# Shaping a nanobody against the ParE protein

The target is ParE, a plasmid stabilization system protein from Flavobacteriaceae.

Target sequence: MSYNTVASSLANTSYLNNIEYLDLYWSEKEIVRFIKKTEAIISVLKEAPKTFKTWHVDTTIHCIEIEKQITLYYEIQENTVYLLLFFTNHQNPEKLQELLLG

The site lies mainly on helices, where hydrophobic side chains sit among charged and polar ones, with a few strand residues alongside. The binder is a 121-residue nanobody that reaches it with three loops, CDR1, CDR2 and CDR3.

Starting binder: EVQLVESGGGLVQAGGSLRLSCAASGRTFLIYTMGWFRQAPGKERTFVARIYPSGSDTYYADSVKGRFTISRDNAKNTVYLQMNSLKPEDTAIYYCAAEEFLLPGSGPAYWGQGTQVTVSS

Predicted complex (target, then binder):
Amino acid sequence: MSYNTVASSLANTSYLNNIEYLDLYWSEKEIVRFIKKTEAIISVLKEAPKTFKTWHVDTTIHCIEIEKQITLYYEIQENTVYLLLFFTNHQNPEKLQELLLG
Amino acid sequence: EVQLVESGGGLVQAGGSLRLSCAASGRTFLIYTMGWFRQAPGKERTFVARIYPSGSDTYYADSVKGRFTISRDNAKNTVYLQMNSLKPEDTAIYYCAAEEFLLPGSGPAYWGQGTQVTVSS
């Protein structure tokens, strides 16, 4: 059984921001690696979305470190996985709770 | 932003083959899911094929499965559509499109100008 995967506006924006960060400070290799890891993680989420740990602040939200201090936060509702945020560890940790919980 | 330019369209007899190319310039090509759409005269633009940024996954409209192949060359910032066993029903303007990888349902953000493909009986 496969889950549908949907990305929020915030997930899309943060994904692109992380790519811009990698493009600015790293190399094309790092961008390709990040994209491939993201593709692989989404493939896992479609089959087994509860595989990755829950976030300690709100256990209805799951998280997984993709690469180099970038963590994907997502939630599961019925047969759909909602990608919520690609968070960079360089950001203020208090910003994480604001972005996910409001 | 990314700019997309299609080429390779033309007139071909039914049963023939044609290869379309789409050259991308501007922003990093690697971040986009690339696709082909087509618009027949008097009809709405419809999906033909899509390929993920790494080239790992491809998707096709039922009407072209087995006949068309999408591919990409990330070193040349180019996406291709190999069209085999062409039918008169494939006659359309073919558009190259780019969409953000995580938005399969949001539709393309950037479009090319289109290239005409005409299949004669």

Residues are numbered sequentially along each chain, not by an antibody scheme. All structures and outcomes here are computed predictions, unverified by experiment. Each design mutates the baseline, the best binder so far, and its mutations carry forward only if it becomes the new baseline.

## Design 1: F101I/L103V

Would F101I/L103V be a gain or a loss for binding?

Result: A predicted loss. In the starting CDR3, Phe101 rests against target Glu39 and Ile42, and Leu103 against target Asn12. With smaller, β-branched replacements, no reliable pose emerges. They may fill the surface less well, though either could be responsible.

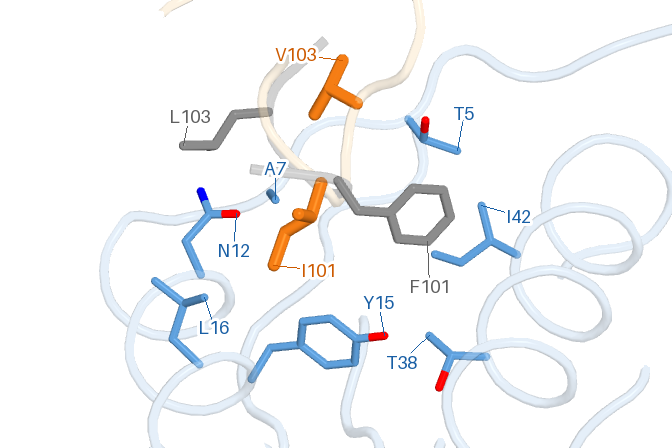
F101I/L103V near target Asn12, Tyr15 and Ile42, with old side chains gray, new ones orange and target residues blue. Only one of the repeated predictions is pictured each time, with dashes for its possible hydrogen bonds; only those that persist from model to model count as bonds in the text.

## Design 2: S54Y/L102Y

How does S54Y/L102Y rate as a modification?

Result: Harmful, most likely. Binder Ser54 in CDR2 hydrogen-bonds to target Glu39, while Leu102 in CDR3 nestles against target Ala7, Tyr15 and Phe86. The double tyrosine mutant has no dependable placement. A large ring with a polar tip may fit poorly in leucine's hydrophobic niche.

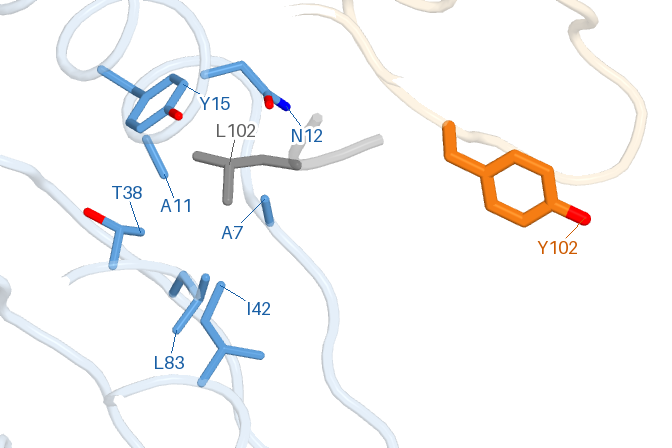
L102Y, overlaid on the earlier pose, near target Ala7, Tyr15 and Ile42.

## Design 3: S54F/L103G

Does S54F/L103G give better affinity than the baseline has?

Result: Yes, far better predicted affinity, and this becomes the baseline. Binder Phe54 gives up serine's side-chain hydrogen bond to target Glu39 but keeps the backbone one, and spreads its packing from Lys36 to Val32 and Ile35. Binder Gly55 and Ser56 add backbone bonds to Glu39, and binder Ile31 moves from target Ile19 to Ile35.

In CDR3, Gly103 replaces leucine's packing on target Asn12 with a backbone hydrogen bond. A ring covering hydrophobic surface and a glycine letting the loop draw close could both help, and their shares cannot be separated.

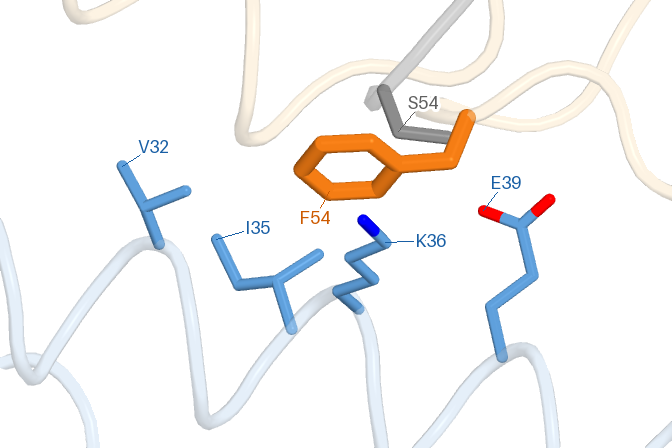
S54F beside target Val32, Ile35, Lys36 and Glu39.

## Design 4: F54E/D57N

How is binding affected by F54E/D57N?

Result: Very negatively, by prediction, with no trustworthy pose. Glu54 replaces the binder's ring with a negative charge near target Glu39, which may repel it. Neutral Asn57 cannot keep the salt bridge from binder Asp57 to target Lys46.

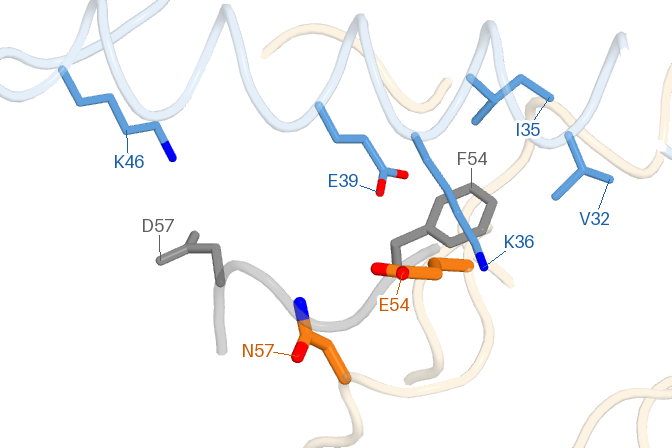
F54E/D57N with target Val32, Ile35, Lys36, Glu39 and Lys46.

## Design 5: D57N/G103N

Would D57N/G103N be a gain or a loss?

Result: A computed loss. Binder residue 57 trades its salt bridge with target Lys46 for a hydrogen bond to Ser43. Asn103 only grazes target Asn12, where glycine had a backbone bond, and neighbouring Leu102 loses its own bond to Asn12 and its packing on Ile42. New contacts from binder Glu100 to Asn12 and Phe101 to Tyr15 evidently fall short of compensating.

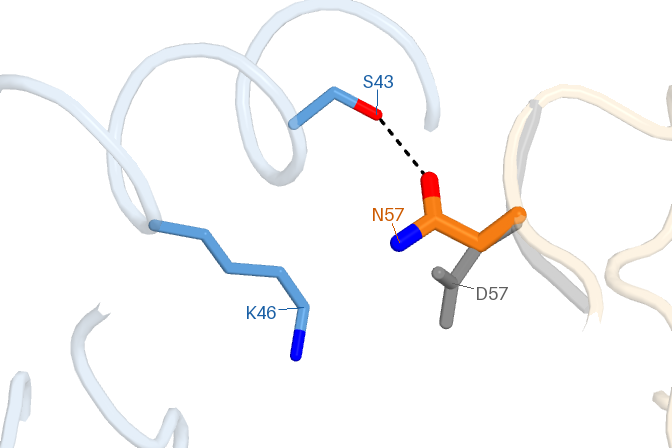
D57N beside target Ser43 and Lys46.

## Design 6: L30F/G55H

How does L30F/G55H rate?

Result: Very harmful, most likely, and the binder finds no convincing position. In the baseline, CDR1's Leu30 leans on target Val32, and CDR2's Gly55 bonds through its backbone to Glu39. Either new ring could crowd these close approaches.

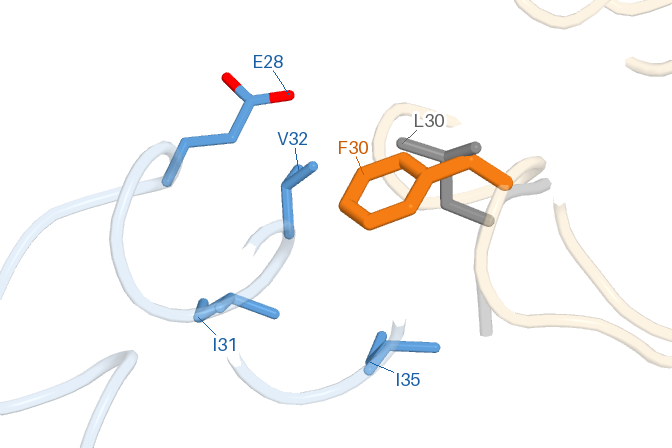
L30F, overlaid on the earlier pose, near target Glu28, Val32 and Ile35.

## Design 7: I31F/F54T

Does I31F/F54T improve on the baseline's affinity?

Result: No, predicted affinity is poorer. The pose shifts, and binder residue 31 leaves target Ile35 for Leu16. Thr54 gains a side-chain hydrogen bond to target Glu39 but no longer covers Val32. Binder Leu30 picks up Ile35 and Glu100 bonds to Asn12, yet Pro53 leaves Ile35, and Gly55 and Ser56 lose their backbone bonds to Glu39. The added contacts seem not to repay the disturbance to CDR2.

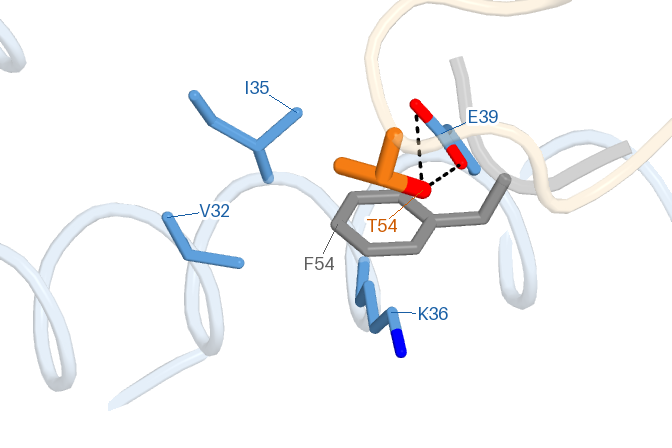
F54T beside target Val32, Ile35, Lys36 and Glu39.

## Design 8: D57N/P104T

What does D57N/P104T do to binding?

Result: It is predicted to weaken sharply, with no reliable pose. The binder again gives up the charge that pairs with target Lys46. Its Pro104 only brushes target Asn12 and Leu16, but proline's rigidity may hold CDR3 in shape. Design 5 keeps a pose with D57N, which casts some suspicion on P104T.

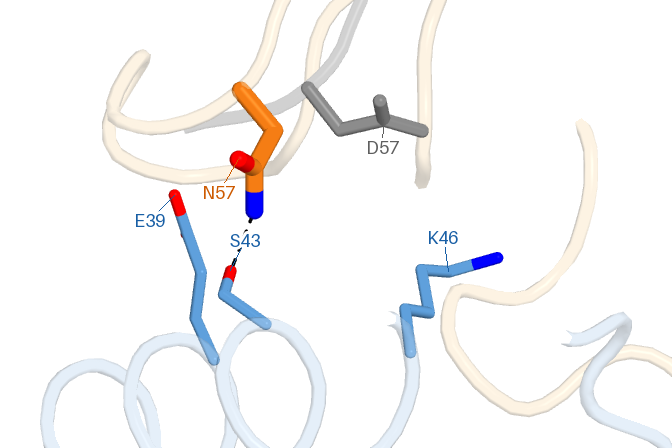
D57N near target Glu39, Ser43 and Lys46.

## Design 9: F54E/E100V

Would F54E/E100V be a gain or a loss?

Result: A large predicted loss, leaving the binder's placement uncertain. Binder Glu100 has only slight contact with target Leu16, whereas Phe54 covers Val32, Ile35 and Lys36. The resemblance to design 4 suggests that an acid suits position 54 poorly, though F54E is not tested alone.

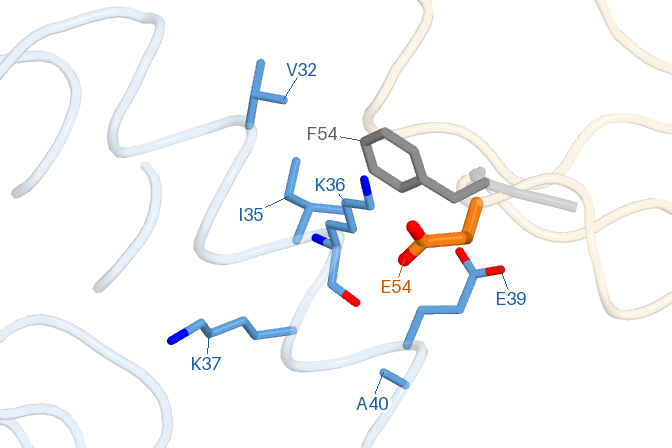
F54E, overlaid on the earlier pose, near target Ile35, Lys36 and Glu39.

## Design 10: R27N/L102F

How does R27N/L102F rate?

Result: Very harmful, most likely, with no credible pose. Binder Arg27 merely skims target Glu28, but Leu102 sits against Tyr15, Ile42 and Phe86 while its backbone bonds to Asn12. Together with design 2, this suggests the niche is too tight for an aromatic ring.

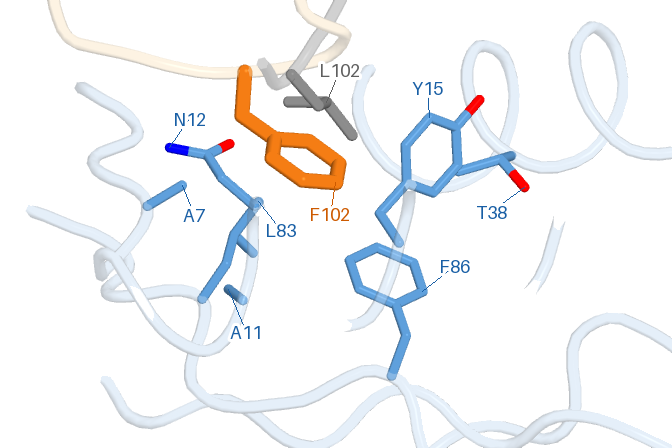
L102F among target Ala7, Asn12, Tyr15 and Phe86.

## Design 11: I31V/G103Y

Does I31V/G103Y give better affinity than the baseline has?

Result: No, much poorer predicted affinity. Binder Ile31 packs against target Ile35, but the shorter valine hardly reaches it or Ile19. Tyr103 lies on target Asn12 without glycine's backbone bond. As in design 5, binder Leu102 loses its Asn12 bond and Ile42 contact, so a side chain at 103 may prop the loop away.

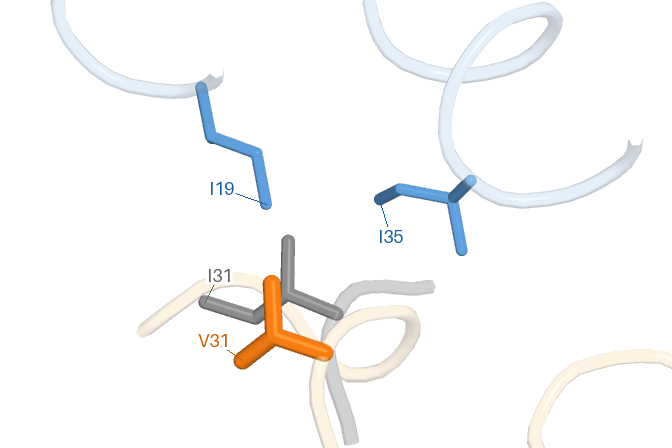
I31V beside target Ile19 and Ile35.

## Design 12: G55N/P104N

How is binding affected by G55N/P104N?

Result: Very negatively, in the prediction, and no clear pose remains. The binder loses the glycine that bonds to target Glu39 and the proline beside Asn12 and Leu16. Both residues have unusual backbone preferences, so asparagine may reshape either loop.

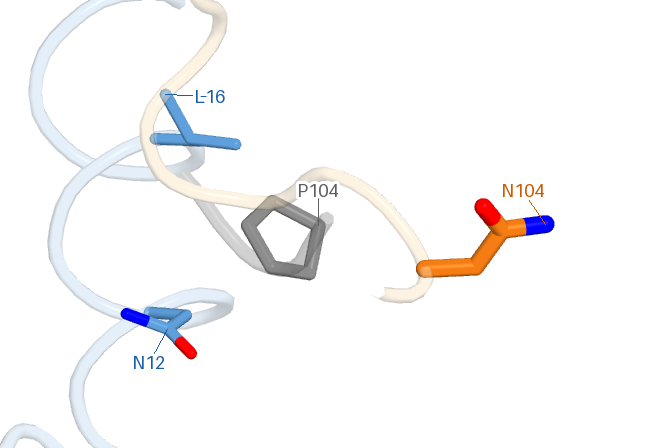
P104N, overlaid on the earlier pose, near target Asn12 and Leu16.

## Design 13: L30F/P53I

Would L30F/P53I be a gain or a loss?

Result: A large computed loss, without a dependable pose. Binder Leu30 and Pro53 ordinarily meet target Val32 and Ile35. Both replacements are hydrophobic but bulkier, and isoleucine lacks proline's backbone constraint, suggesting that shape matters as well as greasiness.

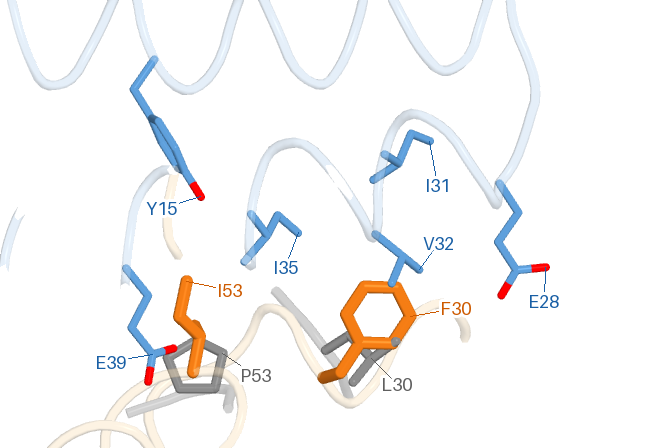
L30F/P53I, overlaid on the earlier pose, near target Val32, Ile35 and Glu39.

## Design 14: R27H/I31R

How does R27H/I31R rate?

Result: Beneficial, most likely, and it becomes the baseline. Binder Arg31 keeps isoleucine's contact with target Ile35, adds Ile19 and forms a salt bridge with Glu20. Arginine suits such a border, with a hydrocarbon stem for the isoleucines and a charged tip for the acid. Binder Phe101 also gains Ile35.

His27 makes no lasting contact, where arginine only skimmed target Glu28. The contacts therefore point to I31R, although it is not isolated.

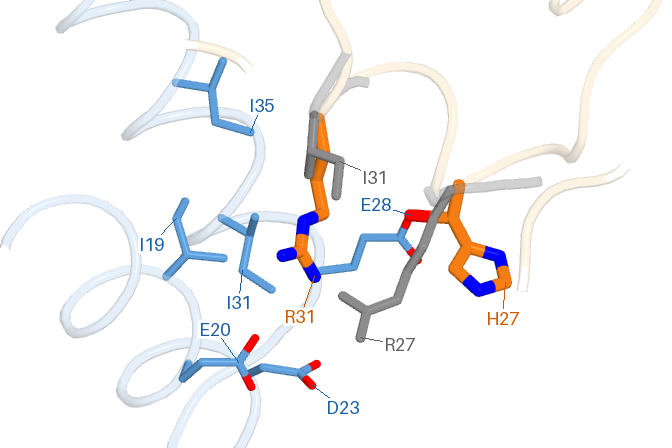
R27H/I31R near target Ile19, Glu20, Glu28 and Ile35.

## Design 15: P53T/F54M

Does P53T/F54M improve on the baseline's affinity?

Result: No, predicted affinity is far poorer, and the pose is unresolved. Binder Pro53 and Phe54 both press on target Ile35, with the phenylalanine also covering Lys36 and Glu39. Threonine and flexible methionine may be unable to reproduce that firm, broad surface.

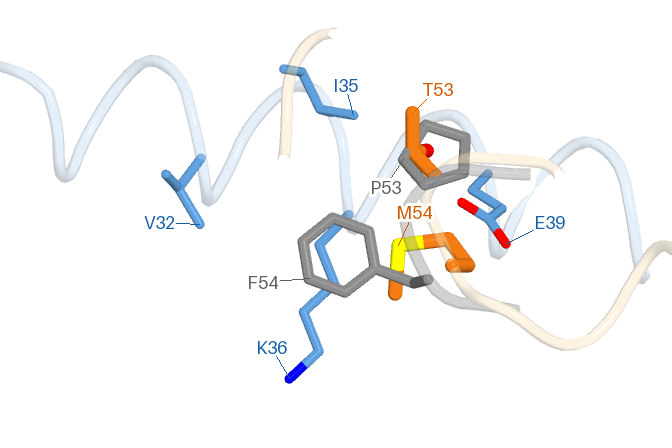
P53T/F54M, overlaid on the earlier pose, near target Ile35, Lys36 and Glu39.

## Design 16: R31K/S56Q

What does R31K/S56Q do to binding?

Result: It is expected to suffer greatly, with no reliable placement. Lysine keeps binder Arg31's charge but lacks the broad tip that pairs with target Glu20. Binder Ser56 hydrogen-bonds to target Glu39 and Ser43 at close range, where glutamine may be too long.

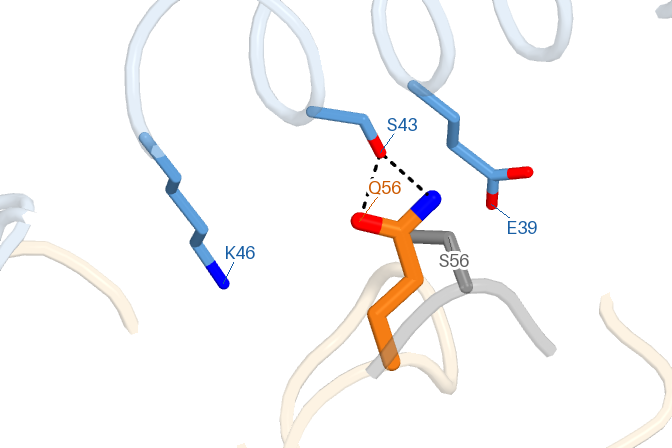
S56Q beside target Glu39, Ser43 and Lys46.

## Design 17: R31K/S56T

Would R31K/S56T be a gain or a loss?

Result: A predicted loss. Binder Lys31 retains target Ile35 but loses Ile19 and the Glu20 salt bridge, so charge alone seems insufficient. Thr56 preserves serine's bonds to target Glu39 but not to Ser43. Since design 16 shares R31K and fares worse, threonine appears better tolerated than glutamine at 56.

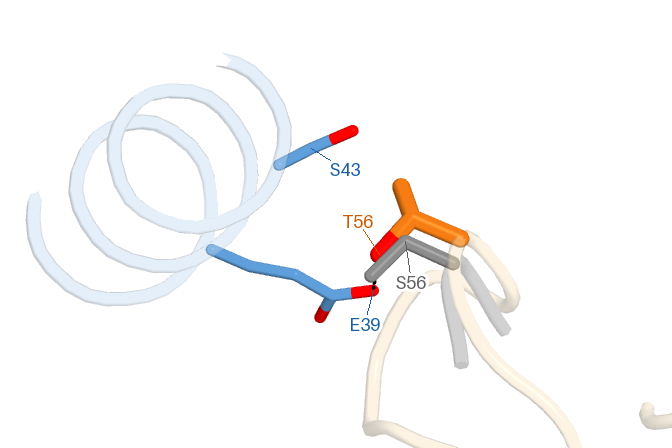
S56T beside target Glu39 and Ser43.

## Design 18: T28S/P53Q

How does T28S/P53Q rate?

Result: Very harmful, most likely, and no convincing pose forms. Binder Thr28 scarcely meets target Glu28, and serine is a modest change. Replacing Pro53, which rests on target Ile35, is the likelier cause, consistent with designs 13 and 15.

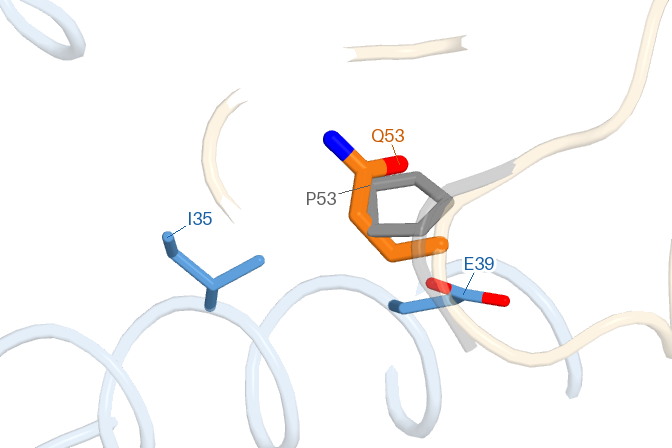
P53Q, overlaid on the earlier pose, near target Ile35 and Glu39.

## Design 19: H27R/F101I

Does H27R/F101I give better affinity than the baseline has?

Result: No, much poorer predicted affinity. The binder's restored Arg27 only grazes target Asp23. Residue 101 leaves target Ile35 and Glu39 for Asn12 and Leu16. Binder Arg31 gains a salt bridge to Asp23 and contact with the target's Ile31 but loses Ile19, and Ser56 loses its Ser43 bond. As in design 1, isoleucine seems a poor substitute for the ring at 101.

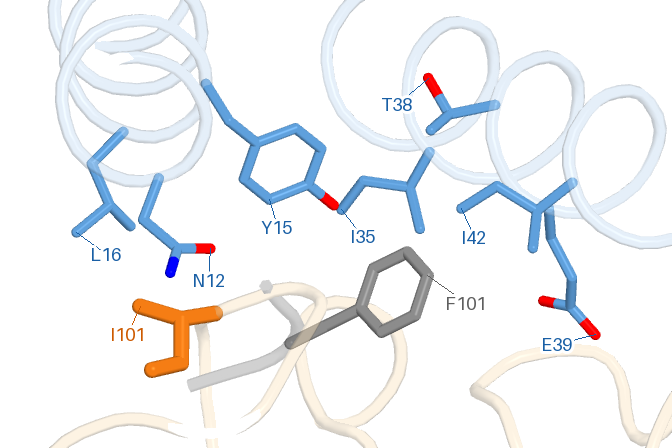
F101I among target Asn12, Leu16, Ile35 and Glu39.

## The best design and what the target wants

Design 14 is the best overall, carrying R27H/I31R/S54F/L103G. It is predicted to bind far better than the starting nanobody, and its modelled interface is moderately confident.

Final binder: EVQLVESGGGLVQAGGSLRLSCAASGHTFLRYTMGWFRQAPGKERTFVARIYPFGSDTYYADSVKGRFTISRDNAKNTVYLQMNSLKPEDTAIYYCAAEEFLGPGSGPAYWGQGTQVTVSS

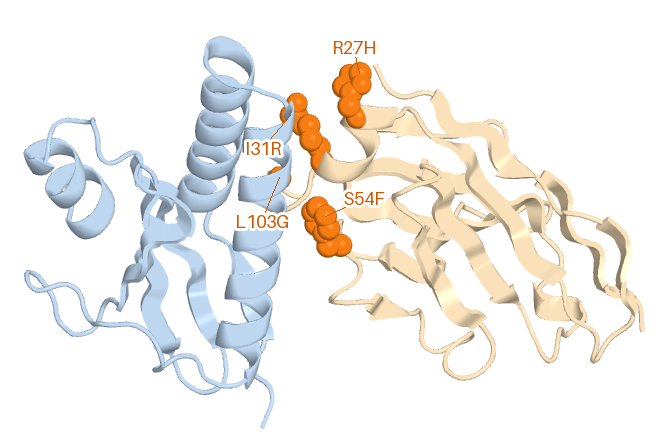
The final complex, with the target pale blue, the binder pale orange and side chains that differ from the start as orange spheres.

The predictions favor hydrophobic cover around target Val32 and Ile35, supplied by binder Leu30, Pro53, Phe54 and Phe101. They favor small residues where backbones must approach: binder Gly55 and Ser56 at target Glu39, and Gly103 at target Asn12. Binder Leu102 suits the niche formed by target Tyr15, Ile42 and Phe86. For charge pairing, they favor binder Arg31 across target Ile19 and Ile35 to Glu20, and Asp57 opposite target Lys46.

They disfavor an acid at binder position 54, aromatic rings at 30 or 102, added bulk at 55, 56 or 103, lysine at 31, isoleucine at 101, and loss of Asp57 or the prolines at 53 and 104. Because mutations come in pairs, each single-position preference remains an inference.